# Mutating a nanobody against a DUF6171 family protein

The target is a DUF6171 family protein from Bacillaceae: MTCRTCQQKKSFTVEEAAALVADQLALEPVLAEEETVSARLAICSACPSLTADHTCAHCGCFVVFRASLPDKRCPYPDGDRWQRL

The starting nanobody, numbered sequentially along its chain: QVQLVESGGGLVQAGGSLRLSCAASGRTDSINLMGWFRQAPGKEREFVAAIGWKGGTTYYADSVKGRFTISRDNAKNTVYLQMNSLKPEDTAVYYCAALDLKRTLETVPADFYWGQGTQVTVSS

Backbone model:
């Protein structure tokens, strides 16, 4: 898994982004619980580092993808914004 | 699809209380989480509180923990935010939000449903 391939395009249509996220999630053996993912996304939706392309400015990943990975943390420089979840 | 209607905002003196309501209508059976955000002029939108729709787990920003309580009435598809011990820094437009995770995964992320907002003003 890497977010490097997500950063190679300048922008994505809705369809391209959805397909990319689906392809990457299909490679993951374990996903976070839906309630956990939902709470993480609520935090990201208010984050100043959320880009117009729905990626995090700090890791370059679509936030819905990273939020779905149970072992990942929020990469915010001042501290993990998900840590209370 | 899903409509969110906030109510309960207003002007209150510091130390006072307000209760916000957010009623959801439309296709509400697919909602995973509802919550509250706020935005003061010139500041970024800030997470306040959320509640899981099936599990009922509550989440709070540190700045409101102990003073605000989120709750829900599933029969009415409504969430409430009880705000106690209000401070002038709580002044903001408060927005209700709902997340349908399946829709978010299918249509590219960040398609939260948002209410129109309700003003809360706390005078000193």
């Amino acid at each position: 898994m890497t977010c490097r391939t997500c950063q190679q395009k300048k922008s994505f249509t809705v369809e391209e982004a959805a397909a990319l996220v689906a392809d990457q999630l299909a490679l993951e053996p374990v996903l976070a619980e839906e309630e956990t993912v939902s709470a993480r996304l609520a935090i990201c939706s208010a984050c100043p580092s959320l880009t117009a392309d729905h990626t995090c400015a700090h890791c370059g990943c679509f936030v819905v993808f990273r939020a779905s990975l149970p072992d990942k943390r929020c990469p915010y420089p001042d501290g993990d914004r998900w840590q209370r979840l | 699809q899903v409509q969110l209607v906030e109510s309960g905002g207003g002007l209150v003196q510091a130390g006072g209380s307000l209760r916000l309501s957010c009623a959801a209508s439309g296709r509400t059976d697919s909602i995973n989480l509802m919550g509250w955000f706020r935005q003061a002029p010139g500041k970024e939108r800030e997470f306040v509180a959320a509640i899981g729709w099936k599990g009922g787990t509550t989440y709070y920003a540190d700045s409101v923990k102990g003073r605000f309580t989120i709750s829900r009435d599933n029969a009415k598809n409504t969430v409430y935010l009880q705000m106690n011990s209000l401070k002038p820094e709580d002044t903001a437009v408060y927005y209700c939000a709902a997340l349908d995770l399946k829709r978010t995964l299918e249509t590219v992320p960040a398609d939260f449903y948002w209410g129109q907002g309700t003003q809360v003003t706390v005078s000193s």

All structures and effects on binding described here are inferred by computation, not observed in experiments.

## Y59R

What happens when the binder's CDR2 residue Tyr59 becomes arginine?

The calculation strongly disfavors it. Tyr59 rests against target Ala39 and Leu85, whereas the arginine variant cannot be placed reliably. A flexible, charged side chain is probably a poor substitute for a ring on this nonpolar patch.

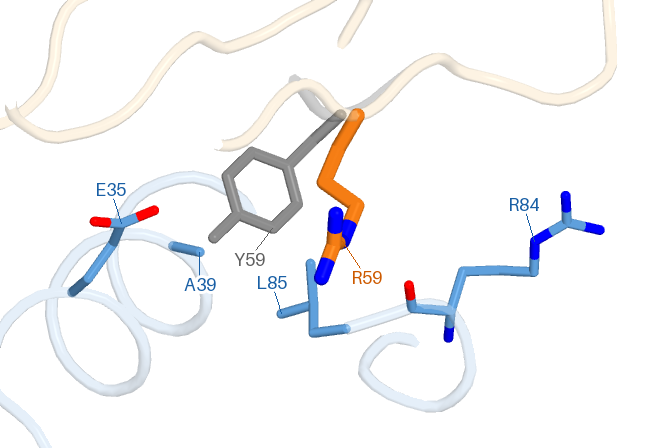
Y59R laid onto the earlier pose near target Glu35, Ala39, Arg84 and Leu85, with the old side chain gray, the new one orange and target residues blue. In every panel, a dashed line is a polar contact in that particular model; the discussion ignores those that don't recur across predictions.

## G56S and L101Y

How does the binder fare with serine for Gly56 in CDR2 and tyrosine for Leu101 in CDR3?

The pair is disfavored. Gly56 only grazes target Glu35, while Leu101 lies against target Glu34 and Val37. Either larger residue might crowd the interface, but the variant's pose is too uncertain to tell.

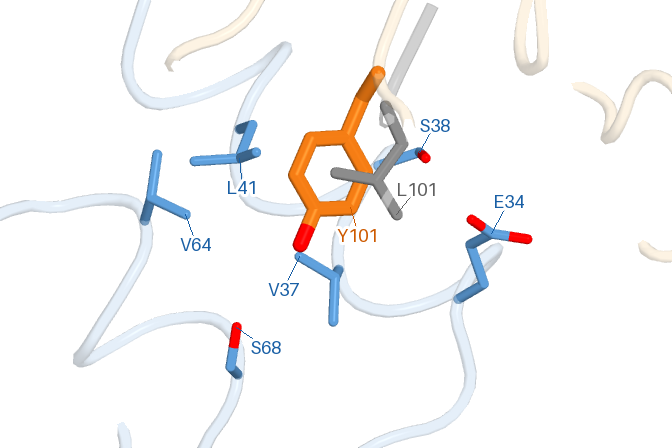
L101Y among target Glu34, Val37, Leu41 and Val64.

## L33W and L101N

What if the binder's Leu33, in CDR1, becomes tryptophan and Leu101 becomes asparagine?

This step is strongly disfavored and yields no dependable pose. Leu33 fits against the small target residues Ser38 and Ala39, where tryptophan may be too bulky. Polar asparagine may also lose Leu101's packing against target Val37.

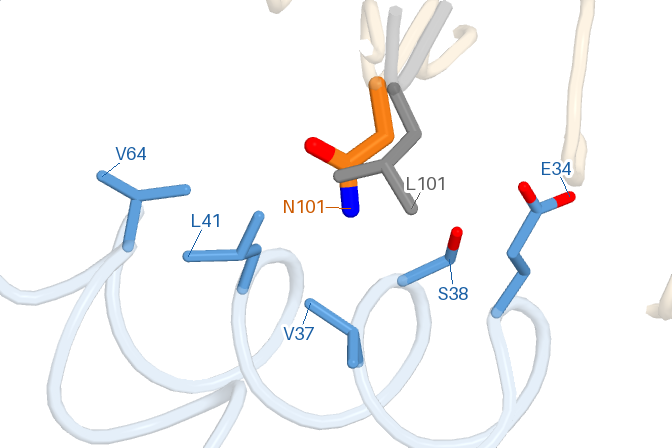
L101N laid onto the earlier pose beside target Glu34, Val37 and Leu41.

## Y59L and A110L

What comes of placing leucine at both Tyr59 and the CDR3 residue Ala110 of the binder?

The calculation favors this pair, which becomes the running best. Ala110 has no lasting contact, but Leu110 reaches target Leu41, Cys44, Ser45 and Val63. Leu59 retains target Ala39 and Leu85 and adds Ile43, while binder Thr57 gains a backbone hydrogen bond to target Glu35. Burying more nonpolar surface is a plausible explanation, though neither mutation is tested alone.

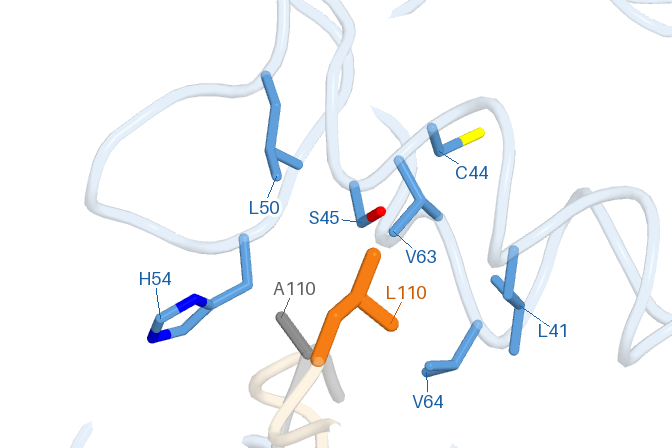
A110L with target Leu41, Cys44, Ser45 and Val63.

## N32S and G52R

How does the running best respond to serine at Asn32 in CDR1 and arginine at Gly52 in CDR2?

The combination is strongly disfavored. Both original residues brush target Glu35, and Asn32 also skims target Glu34 and Ser38. Arginine could in principle pair with a glutamate, yet no trustworthy pose emerges, perhaps because its large charged end does not fit.

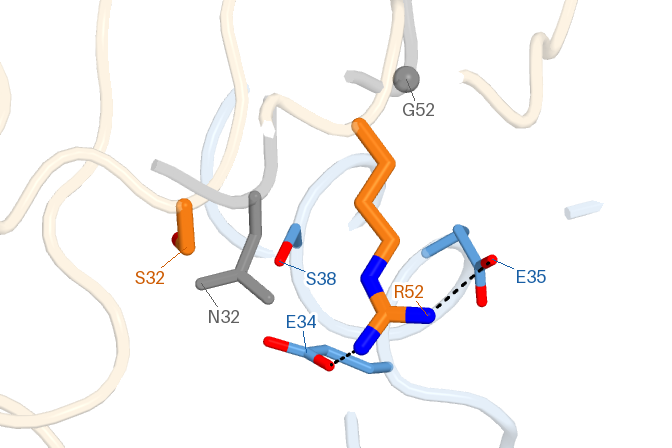
N32S and G52R near target Glu34, Glu35 and Ser38.

## W53R

Does it matter if Trp53, in the binder's CDR2, becomes arginine?

It does: the calculation disfavors the mutation. Both side chains make only glancing contact with target Glu35, so the added charge earns no salt bridge. Binder Leu33 also loses target Ala39, suggesting that tryptophan helps position the neighboring loops.

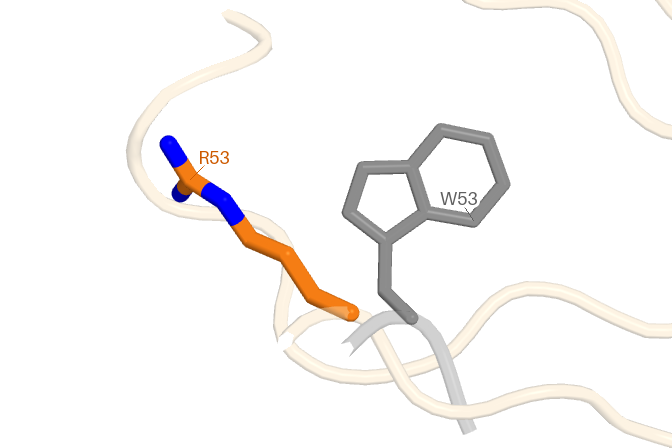
W53R, with no target residue close enough to be drawn.

## T57S and T104D

What follows when binder Thr57 in CDR2 becomes serine and Thr104 in CDR3 becomes aspartate?

The step is strongly disfavored, leaving the pose unresolved. Thr57 both hydrogen-bonds to and presses against target Glu35, and serine keeps its hydroxyl but lacks its methyl group. Thr104 lies at the edge of target Leu41 and Val64, nonpolar neighbors that probably suit a charge poorly.

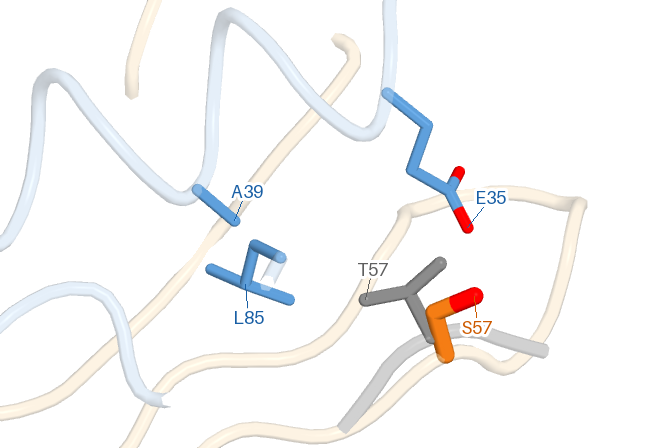
T57S laid onto the earlier pose near target Glu35, Ala39 and Leu85.

## L101D and T107N

How do aspartate for Leu101 and asparagine for Thr107 affect the binder's CDR3?

The calculation strongly disfavors them and settles on no reliable arrangement. Thr107 hardly reaches target Val14, whereas Leu101 leans on target Glu34 and Val37. An acid beside that glutamate could bring repulsion along with lost packing, although T107N may contribute too.

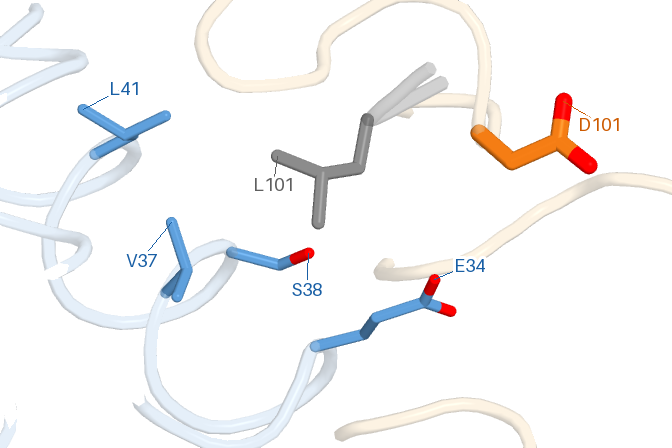
L101D laid onto the earlier pose beside target Glu34, Val37, Ser38 and Leu41.

## G55R and L101T

What if the binder takes arginine at Gly55 in CDR2 and threonine at Leu101?

This pair is disfavored. Arg55 keeps the backbone hydrogen bond to target Glu35, packs against it and adds a salt bridge to target Glu33. However, the shorter Thr101 loses target Val37 and merely skims Glu34 and Ser38, while binder Val108 leaves target Val64. The lost packing appears to outweigh the new charge pair.

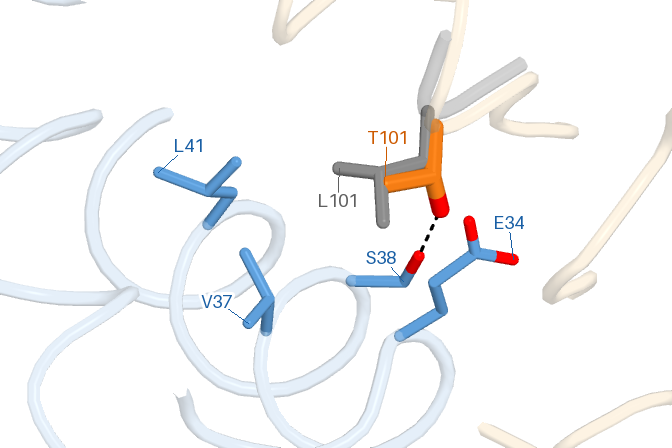
L101T with target Glu34, Val37, Ser38 and Leu41.

## G52M and G55K

What results from giving the binder's CDR2 methionine at Gly52 and lysine at Gly55?

The calculation is essentially indifferent, so neither is carried forward. Met52 turns a faint contact into packing against target Glu35 and Ala39, and Lys55 lies along Glu35 while preserving the backbone hydrogen bond. Losses elsewhere may cancel these gains: binder Thr57 gives up its backbone bond to target Glu35, and binder Val108 parts from target His54.

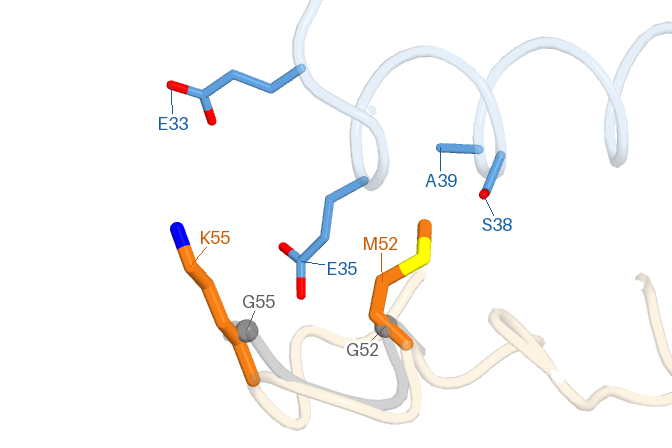
G52M and G55K near target Glu33, Glu35, Ser38 and Ala39.

## T57D

How does aspartate compare with threonine at binder position 57?

It is disfavored by the calculation. Thr57's hydrogen bonds and packing with target Glu35 give way to two negative charges close together, and binder Leu59 loses target Ala39. Exchanging a hydrogen-bond donor for a repelling group is the likely cost.

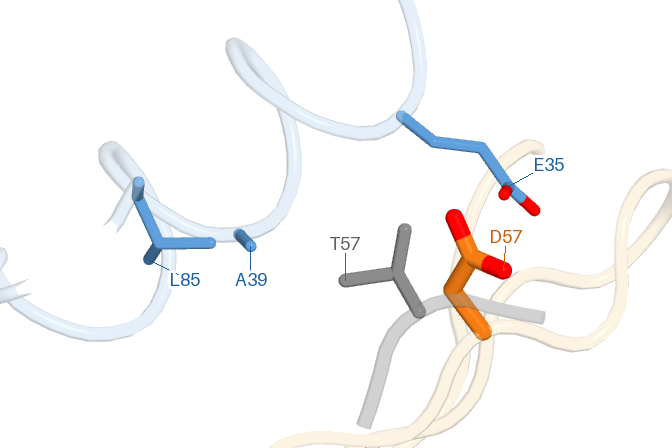
T57D beside target Glu35, Ala39 and Leu85.

## T107D and L110I

What happens with aspartate for binder Thr107 and isoleucine for Leu110?

The result is strongly disfavored, with no credible placement on the target. Leu110 nestles among target Leu41, Cys44, Ser45 and Val63, and isoleucine, though equally nonpolar, branches closer to the backbone and may fit differently. The new charge at 107, where threonine grazes target Val14, could also be responsible.

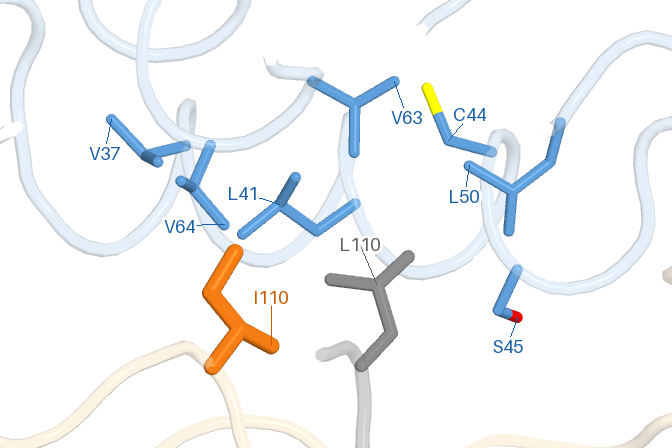
L110I laid onto the earlier pose among target Leu41, Cys44, Ser45 and Val63.

## L59Y and P109F

What if binder Leu59 returns to tyrosine while Pro109 in CDR3 becomes phenylalanine?

The pair is favored and joins Leu110 in the running best. Local contacts do not explain this: Tyr59 keeps target Ala39 and Leu85 but drops Ile43, and Phe109 makes no steady contact where proline meets target Val14 and His54.

The pose shifts, however. Binder framework Glu44 forms a salt bridge with target Arg81, binder Leu99 reaches target Leu41, and binder Leu101 trades target Glu34 for Val64. Removing proline's backbone constraint may permit this rearrangement, though the two mutations cannot be separated.

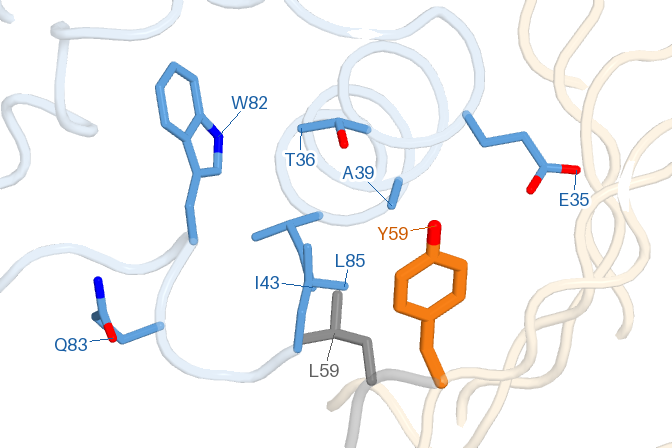
L59Y with target Glu35, Ala39, Ile43 and Leu85.

## G52V and F112I

How does the binder fare with valine at Gly52 and isoleucine at Phe112 in CDR3?

The calculation strongly disfavors this step. Phe112 spans target Leu41, Ser45 and His54, of which isoleucine retains only Ser45. Val52 gains packing against target Glu35, but binder Gly55 and Gly56 lose their backbone hydrogen bonds to it. Both the missing ring and a disturbed CDR2 could matter.

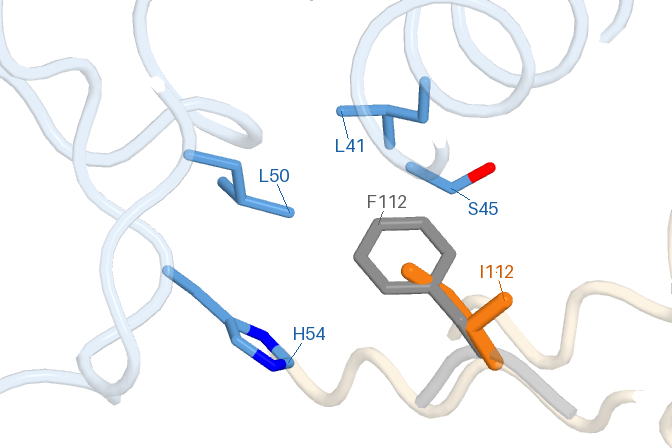
F112I near target Leu41, Ser45, Leu50 and His54.

## L105V and L110N

What comes of changing the binder's CDR3 residues Leu105 to valine and Leu110 to asparagine?

These mutations are strongly disfavored. Position 105 just brushes target Ala22 either way. Leu110 now sits against target Leu41, His54 and Val64, but asparagine holds only Leu41, and binder Leu101 also loses Val64. A polar amide on this largely nonpolar surface seems the likelier cause.

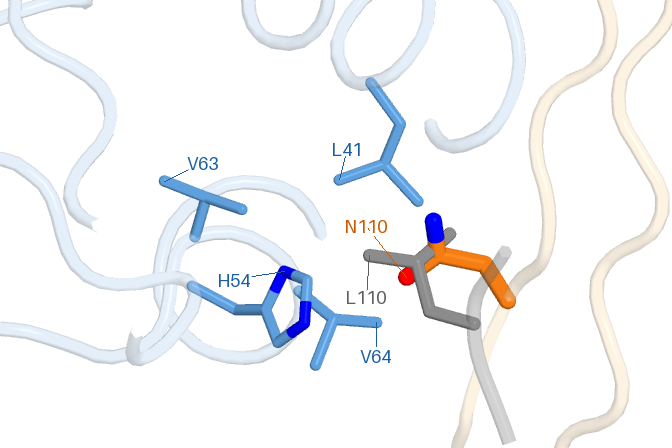
L110N among target Leu41, His54, Val63 and Val64.

## N32Q

Does it matter if binder Asn32 lengthens to glutamine?

The calculation shows no clear preference, and Asn32 stays. Either amide scarcely meets target Ser38, so the extra reach apparently adds little. Binder Phe109 picks up target Val14 and Ala18 without changing the outcome.

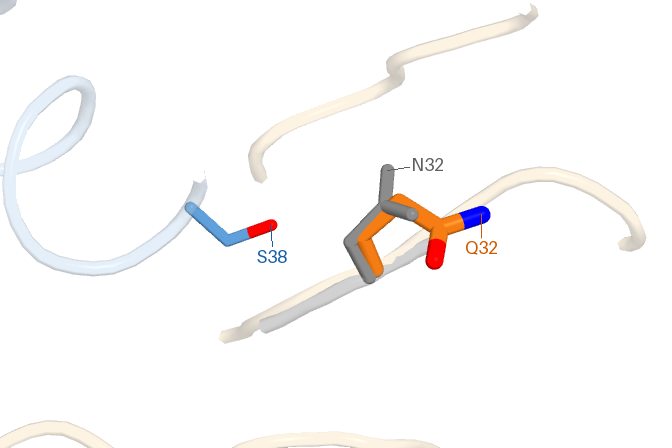
N32Q beside target Ser38.

## T107R and L110P

What follows from arginine at binder Thr107 together with proline at Leu110?

The pair is disfavored. In a shifted pose, Pro110 meets target Ser45 instead of Leu41, His54 and Val64. Position 107 stays marginal, moving from target Ala18, Ala19 and Ala22 toward Val14, and binder Glu44 loses its salt bridge to target Arg81. Proline probably lacks leucine's reach and may reshape the loop.

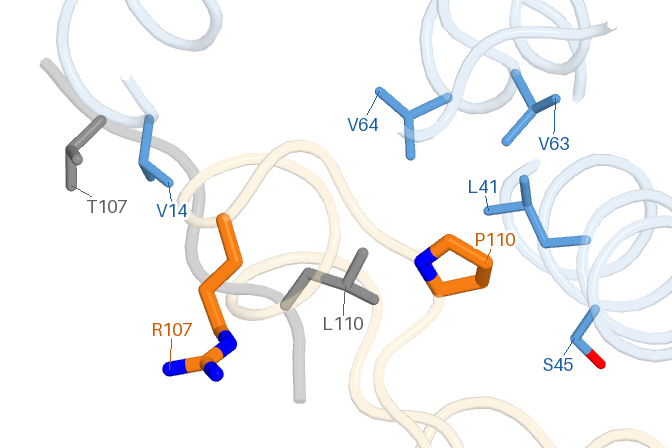
L110P and T107R, with the old binder laid onto the new pose, near target Val14, Leu41, Ser45 and Val64.

## G55S and D111E

How does the binder respond to serine for Gly55 and glutamate for Asp111 in CDR3?

The calculation disfavors them. Neither acid at 111 holds a target contact. Ser55 hydrogen-bonds to target Glu35 in place of glycine's backbone bond, and binder Tyr59 gains a bond to that glutamate, but binder Gly56 and Thr57 lose theirs. The salt bridge to target Arg81 also disappears, so the new bonds seem insufficient compensation.

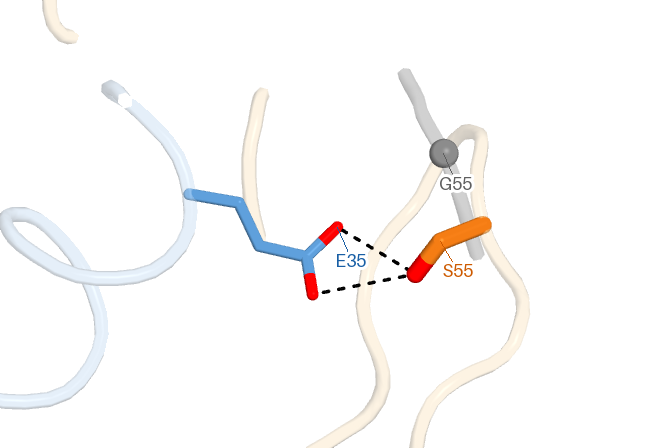
G55S beside target Glu35.

## G52M

What does methionine do at binder Gly52 on its own?

It is favored by the calculation and enters the running best. Where glycine only grazes target Glu35, methionine lies against Glu35 and Ser38. Binder Tyr59 gains a hydrogen bond to the target's Glu35 backbone, binder Thr107 reaches target Ala18, and binder Leu33 moves from target Ala39 to Ala42. Binder Gly55 and Gly56 lose their backbone bonds to Glu35, but filling space with a flexible, uncharged chain apparently outweighs that.

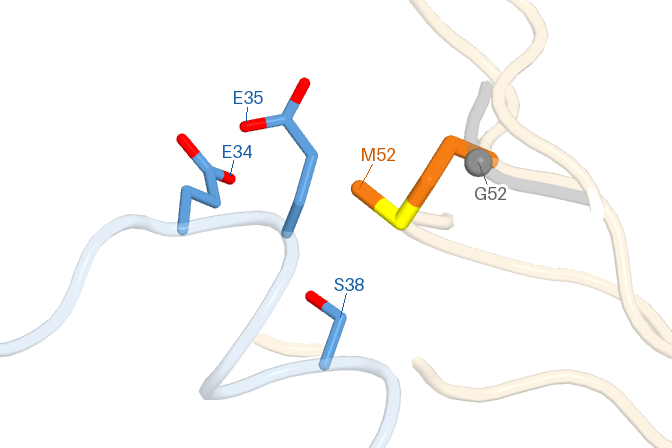
G52M with target Glu34, Glu35 and Ser38.

## What this target wants from a binder

The best design overall carries G52M, P109F and A110L: QVQLVESGGGLVQAGGSLRLSCAASGRTDSINLMGWFRQAPGKEREFVAAIMWKGGTTYYADSVKGRFTISRDNAKNTVYLQMNSLKPEDTAVYYCAALDLKRTLETVFLDFYWGQGTQVTVSS

It is strongly favored over the start, and its interface is predicted with confidence.

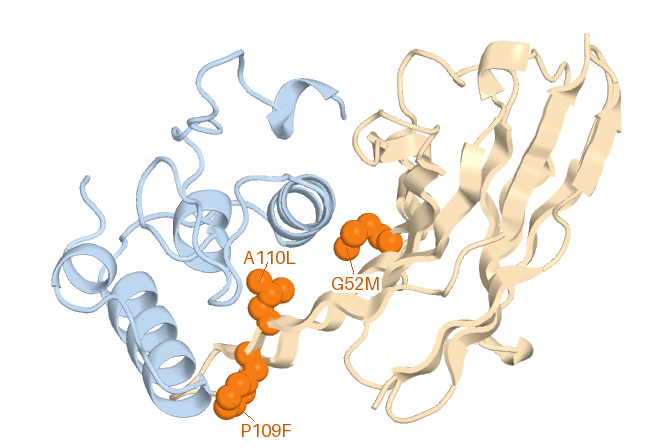
The final complex, with the target pale blue, the binder pale orange and side chains that differ from the start as orange spheres.

The predictions favor broad nonpolar coverage by CDR3. Binder Leu99, Leu110 and Phe112 gather around target Leu41, binder Leu101 covers target Val64, and binder Val108 and Phe109 lie along the target helix from Val14 to Ala22. Every step replacing Leu101, Leu110 or Phe112 is disfavored, although each includes a second mutation.

Around target Glu35, Ser38 and Ala39, the predictions favor flexible methionine at binder position 52, tryptophan over arginine at 53, and tyrosine or leucine at 59. Binder Leu33 and framework Phe37, Phe47 and Trp114 extend the packing along this helix, while binder Glu44 pairs with target Arg81 and Arg84.

The calculations argue against arginine at binder position 59, aspartate at 57 and, less directly, polar replacements for the packed leucines. Well-fitted nonpolar side chains appear to offer more than added charges, even where a salt bridge can form.